# Minibinder design against a thioesterase domain-containing protein

The target is a thioesterase domain-containing protein from the Bacteroidota/Chlorobiota group, and the sequence used here may be a single domain of it.

Target sequence: MEKKRLQLLQSFIGKPFSGSPSPFAKWLNGTVISIDENSVEFQFEVRKEMTNPAGTLHGGVICGMFDDCIGVNFMILGTENFFPTINLNVEFFSSVKEGDTVIVKTNVVKRGKSVINVKADMFSSKRIIASATSNLVISEMKIIM

The site draws on both ends of the target chain. Near the N-terminus are the helical residues L8, S11 and F12, followed by a loop carrying K15, F17, G19, S20 and P21. The C-terminal segment runs from E140 to M145 and includes a short strand, K142 to I144. A further helical residue, M75, completes the site.

The binder is a 75-residue miniprotein with three strands and a helix.

Starting sequence: SKKEKILIWIIAEVEDERGRKEQYLVLLGPYDAKTVTDATFKDAKEEAKRMIRDYRGDPPKRIRILRMGYAKFEN

All structures and binding outcomes here are computed by a model that predicts structure, and none comes from an experiment. Each round applies its changes to the baseline, the best design up to that point. At the outset, the model cannot place the binder on the target with confidence.

## The binder's sheet and helix

Round 1 makes I11L in the binder's first strand and L25I in its second, and the predicted effect is negative. Both changes move a branch point while keeping the side chain's size and hydrophobicity. Neither design has a reliable docked position, so there are no contacts to explain the difference.

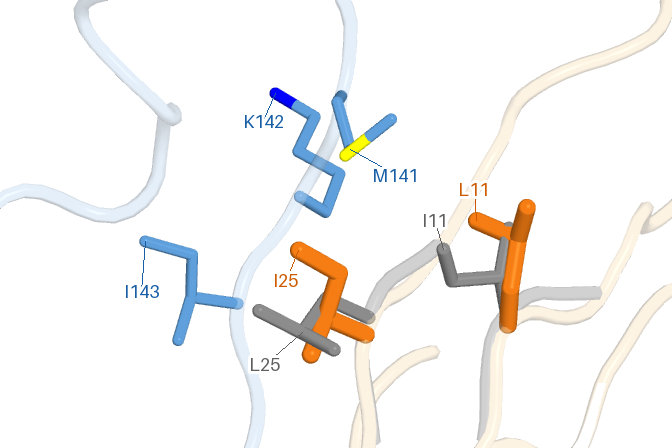
Binder changes L25I and I11L near target M141, K142 and I143, with old side chains in gray, new ones in orange and target residues in blue. Dashes in these pictures mark polar contacts in a single prediction; only those that persist from model to model count as bonds in the text.

Round 2 pairs I11L with Y55F in the binder's helix, and the variant is inferior by the score. Y55F removes a hydroxyl and keeps the ring. The binder's placement is still uncertain, leaving the cause unknown, and the starting design remains the baseline.

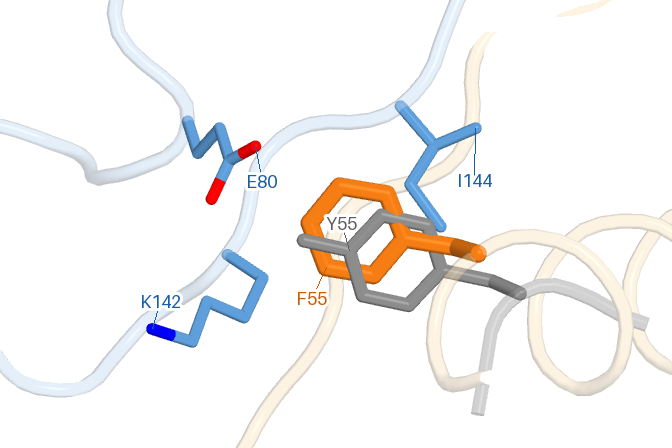
Binder change Y55F with target E80, K142 and I144.

In round 3, L27F in the second strand and A71F in the third are together expected to enhance affinity. The binder now takes up a defined position. Its F27 lies against target M75, I143 and M145 and forms a backbone hydrogen bond with I144, while its F71 rests on target S20 and P21. The larger rings plausibly anchor the sheet at separate parts of the site, though their individual shares are unknown. Both are carried forward.

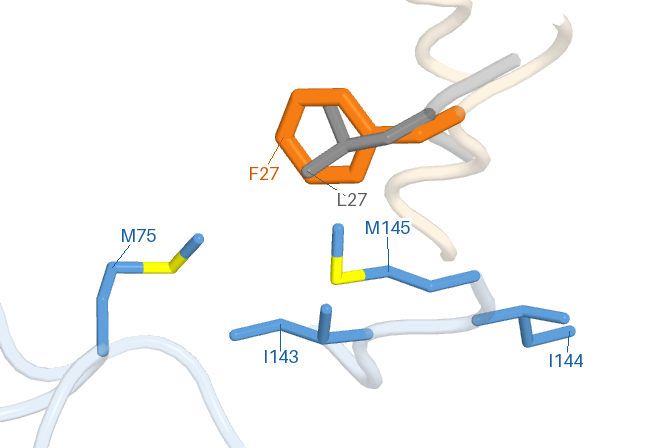
Binder change L27F with target M75, I143, I144 and M145.

Round 4 tries Y24I in the second strand and N75Y at the binder's C-terminus, with a negative predicted effect. In the baseline, binder Y24 covers target K142 and I144, whereas binder N75 only grazes target K15. The variant no longer docks convincingly and is dropped. Losing a broad ring beside the target strand is a plausible cause, but N75Y may contribute.

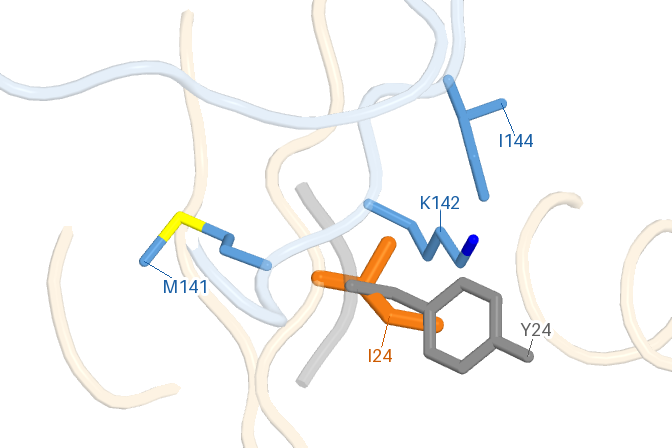
Binder change Y24I with target M141, K142 and I144.

Round 5 combines L25M with Y55R and leaves the score about level. Binder M25 keeps the leucine's contact with target M141 and its backbone hydrogen bonds to K142 and I144, which pair the binder's second strand with the target's strand. Binder R55 meets target I144 as the tyrosine does and adds a hydrogen bond to the I143 backbone. Despite that extra bond, the pair brings no net benefit and is not kept.

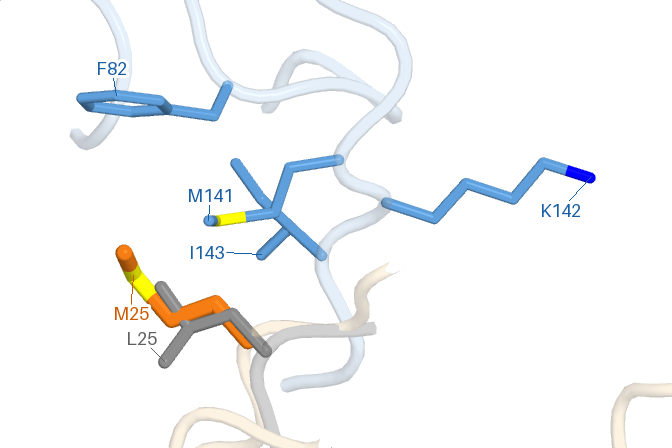
Binder change L25M with target F82, M141, K142 and I143.

Round 6 introduces L28V, D54E and F73Y, giving a design that is superior by the score. Binder positions 28, in the second strand, and 54, in the helix, have no consistent contact with the target before or after. Position 73, in the third strand, sits against target F12 with either ring. These contacts do not account for the gain, and all three changes enter the baseline.

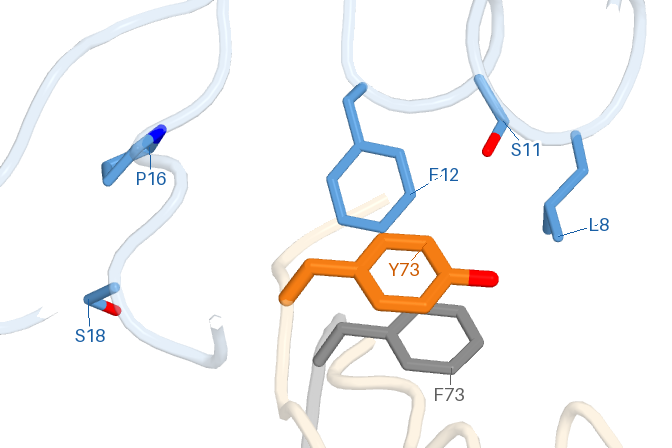
Binder change F73Y with target L8, S11, F12, P16 and S18.

## Along the target's C-terminal strand and beyond

Round 7 makes the single change V26R, which is expected to reduce affinity sharply. Binder V26 presses against target I144 from the middle of the paired strand, and with arginine there the model finds no dependable arrangement for the complex. A long, charged side chain probably fits poorly where a compact, strand-favoring one meets an isoleucine. Valine stays.

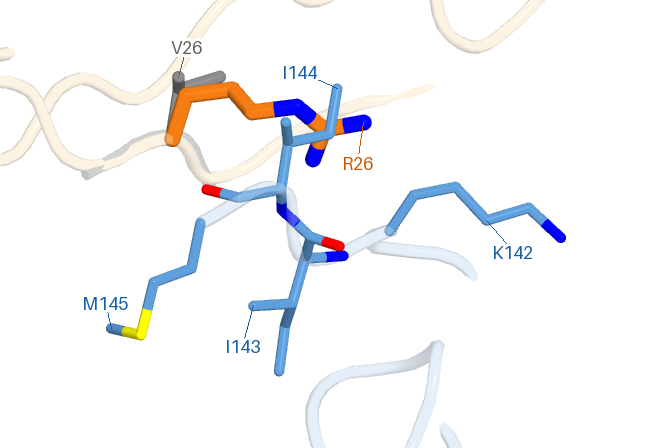
Binder change V26R, overlaid on the earlier design's pose, with target K142, I143, I144 and M145.

Round 8 applies Q23L, F27L and Y73F, and the result is inferior by the score. In the second strand, binder L23 keeps the glutamine's contact with target M141 and its backbone bond to K142. Binder F73 still meets target F12. L27 retains the backbone bond to target I144 and the contact with M145, but no longer reaches M75 or I143. That shorter reach may explain the decline, which comes despite new contacts from binder M51 to target M145 and from binder E74 to target K15. The baseline stands.

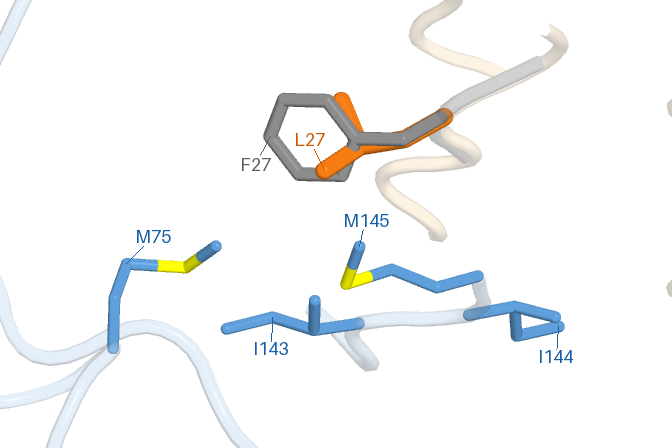
Binder change F27L with target M75, I143, I144 and M145.

For Q23H with F27W, in round 9, the predicted effect is negative. Binder H23 preserves the contacts of Q23. W27 keeps target M75, M145 and the backbone bond to I144 but loses I143, and binder L25 comes away from target M141. Phenylalanine may match this hydrophobic patch better than a smaller or a larger side chain, although position 23 also changes in both comparisons. Neither change is adopted.

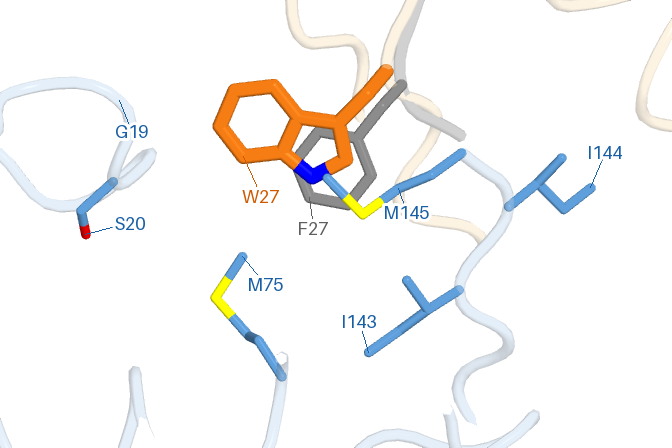
Binder change F27W with target G19, S20, M75, I143, I144 and M145.

Round 10 tests K34A in a binder loop, and predicted affinity is essentially unchanged. Neither residue engages the target in a lasting way, which fits the indifference to losing a charge here. Binder E74 picks up a contact with target K15 without evident benefit, and the baseline keeps K34.

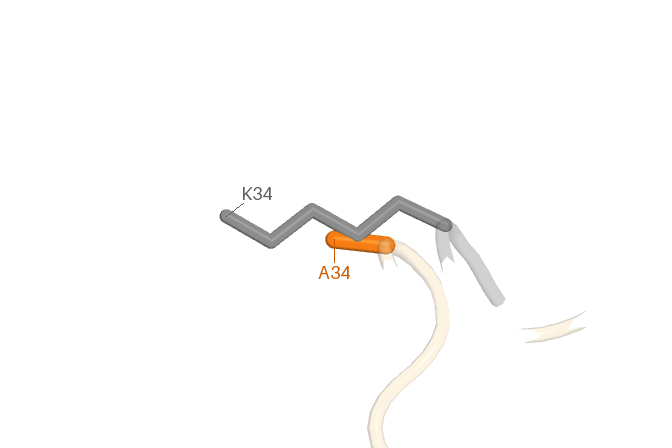
Binder change K34A, with no target residue near enough to be drawn.

Round 11 brings M51Y in the helix together with Y73K, and the variant is far inferior by the score. In the baseline, binder M51 touches target I144 and binder Y73 lies against target F12. The variant cannot be placed reliably and is discarded. A rigid ring may crowd I144, or a charged lysine may be a poor partner for F12, but this round cannot separate the two.

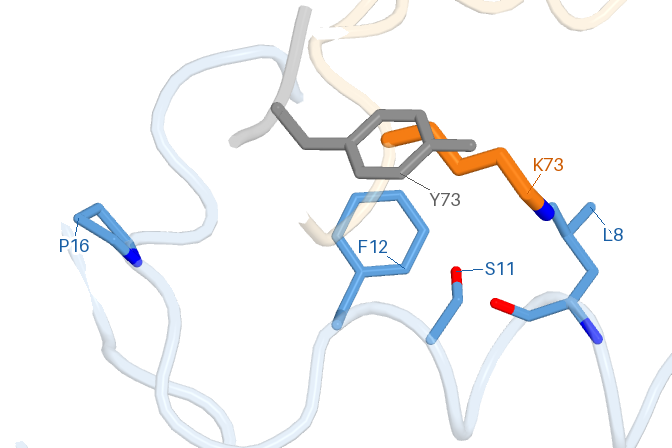
Binder change Y73K, overlaid on the earlier design's pose, with target L8, S11, F12 and P16.

In round 12, Q23L, F27L and the third-strand change R67D have a strongly negative predicted effect. The baseline's contacts from binder Q23 and F27 to the target's C-terminal segment give way to an uncertain placement. The same two leucines still allow docking in round 8, which casts suspicion on the charge reversal at 67. However, the two variants also differ at 73, and R67 has no persistent target contact in this baseline, so the cause remains open. None of the changes is kept.

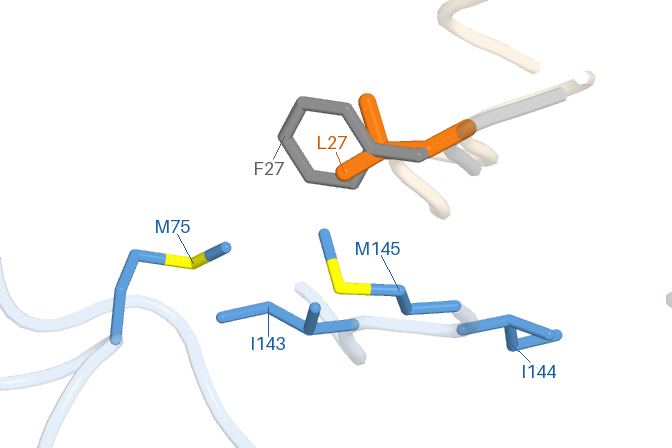
Binder change F27L, overlaid on the earlier design's pose, with target M75, I143, I144 and M145.

Round 13 makes I11L, Y55H and K72R, a set expected to enhance affinity. Binder L11 has only a faint hold on target M141 compared with isoleucine, H55 stays against target I144, and R72 gives up the lysine's glancing contact with target S18. Elsewhere, binder L25 leaves target M141, binder W9 gains a hydrogen bond to the target G19 backbone and a contact with S20, and binder Y73 reaches target S11.

The sheet seems to settle toward the target's N-terminal helix and loop, though no one change can be credited. All three pass into the baseline, including I11L, which also appears in the rejected pairs of rounds 1 and 2.

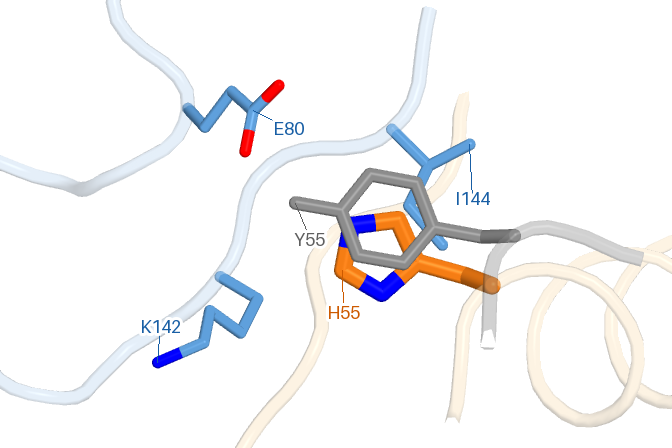
Binder change Y55H with target E80, K142 and I144.

With E22H in the second strand and L66K in the third, the round 14 design is superior by the score. Neither binder position holds a stable contact with the target before or after, so the contacts offer no explanation. The pair shifts the binder's net charge in the positive direction and could act indirectly. Both changes are retained.

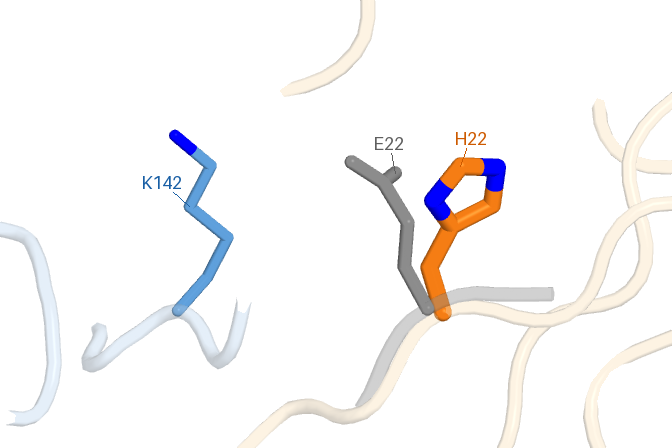
Binder change E22H with target K142.

## Around the target's N-terminal helix and loop

Round 15 makes Y73I alone, and the predicted effect is positive. Binder Y73 touches target L8, S11 and F12, while I73 keeps only S11 and F12. In exchange, binder L7 comes against target F12 and binder E74 forms a backbone hydrogen bond with target S11. The smaller, β-branched side chain suits a strand and may let its neighbors approach the target helix. I73 joins the baseline.

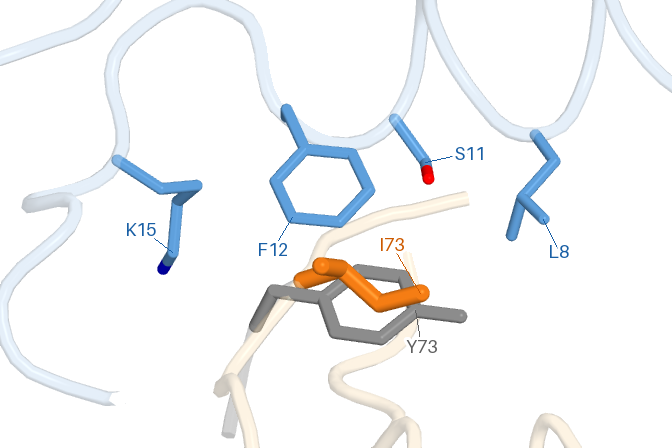
Binder change Y73I with target L8, S11, F12 and K15.

Round 16 puts R20N and Q23D into the second strand, and they are expected to reduce affinity greatly. Binder position 20 makes no regular target contact in either form, and D23 keeps the glutamine's contacts with target M141 and K142.

The losses lie at the target loop, where binder W9 leaves S20, binder F71 leaves F17, and binder R67 loses the hydrogen bond it makes to the P21 backbone in this baseline. New contacts from binder L25 to target I143, and from binder I73 and E74 to target K15, do not compensate. The more negative strand may shift the whole binder, and the pair is rejected.

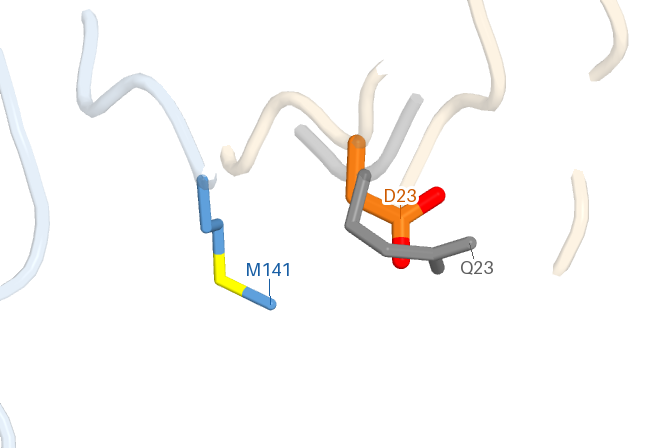
Binder change Q23D with target M141.

Round 17 combines I52A, F71D and I73M, and the predicted effect is large and negative. Binder position 52, in the helix, only brushes target I144 either way. Binder F71 spreads across target F12, F17, G19, S20 and P21, and D71 trades all of this for a hydrogen bond to target S18 and a salt bridge with target K26.

Binder M73 keeps target F12 but loses S11, and binder W9 loses target G19 and S20, while binder L25 gains target I143. The likeliest reading is that the new polar bonds cannot replace a well-buried ring, although F71D is not tested alone. The baseline is unchanged.

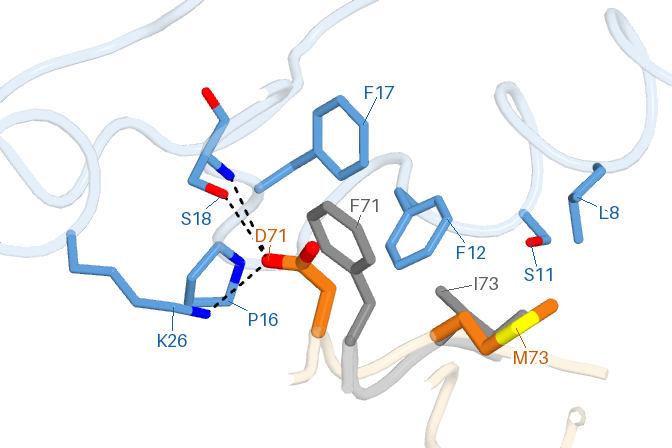
Binder changes F71D and I73M with target L8, S11, F12, P16, F17, S18 and K26.

Round 18 tries W9F, R67W and R72D, producing a design that is markedly inferior by the score. Binder F9 still touches target P21, but it lacks tryptophan's ring NH and loses both the G19 hydrogen bond and the S20 contact. Binder W67 leans on target P21 without arginine's bond to its backbone. Position 72 swaps a marginal contact with target K15 for one with F12.

Binder L25, H55 and I73 also part from target P21, K142 and S11, respectively, while binder L11 gains target M141. Losing hydrogen bonds to the loop backbone plausibly loosens the interface, though removing positive charge may also matter. These changes are set aside.

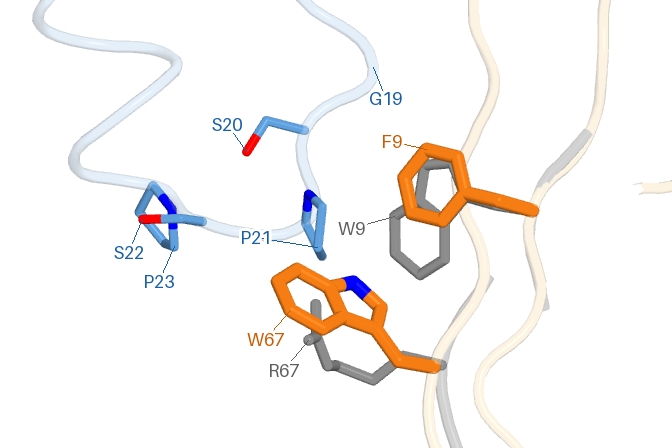
Binder changes W9F and R67W with target G19, S20, P21, S22 and P23.

## The whole interface

The best design is the baseline established in round 15. It is far superior to the start by the score, and its interface is predicted with confidence. Relative to the start, it carries I11L, E22H, L27F, L28V, D54E, Y55H, L66K, A71F, K72R and F73I.

Final sequence: SKKEKILIWILAEVEDERGRKHQYLVFVGPYDAKTVTDATFKDAKEEAKRMIREHRGDPPKRIRIKRMGYFRIEN

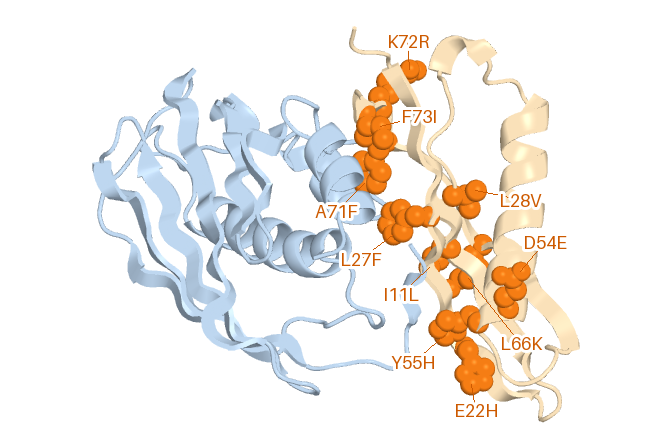
The final complex, with the target in pale blue, the binder in pale orange and side chains that differ from the start as orange spheres.

At the target's C-terminal segment, the predictions favor strand pairing surrounded by nonpolar contact. The backbones of binder Q23, L25 and F27 bond to target K142 and I144, while binder Y24, V26, M51 and H55 gather around I144. Position 26 suits a compact hydrophobic residue, and position 27 a phenylalanine that spans target M75, I143 and M145.

At the target's N-terminal helix and loop, they favor an aromatic ring at binder position 71 and a smaller branched hydrophobe at 73, with binder L7 against target L8 and F12 and the binder E74 backbone bonded to target S11. Hydrogen-bond donors such as binder W9 and R67 appear to suit the target backbone at G19 and P21.

The clearest thing to avoid is arginine at binder position 26. On the less direct evidence of combined changes, the predictions also disfavor replacing the rings at 9, 24, 27 and 71, putting aspartate at 23, 67, 71 or 72, and pairing tyrosine at 51 with lysine at 73. Overall, they favor a binder that keeps its nonpolar cover and its hydrogen bonds to the target backbone on both parts of the site at once.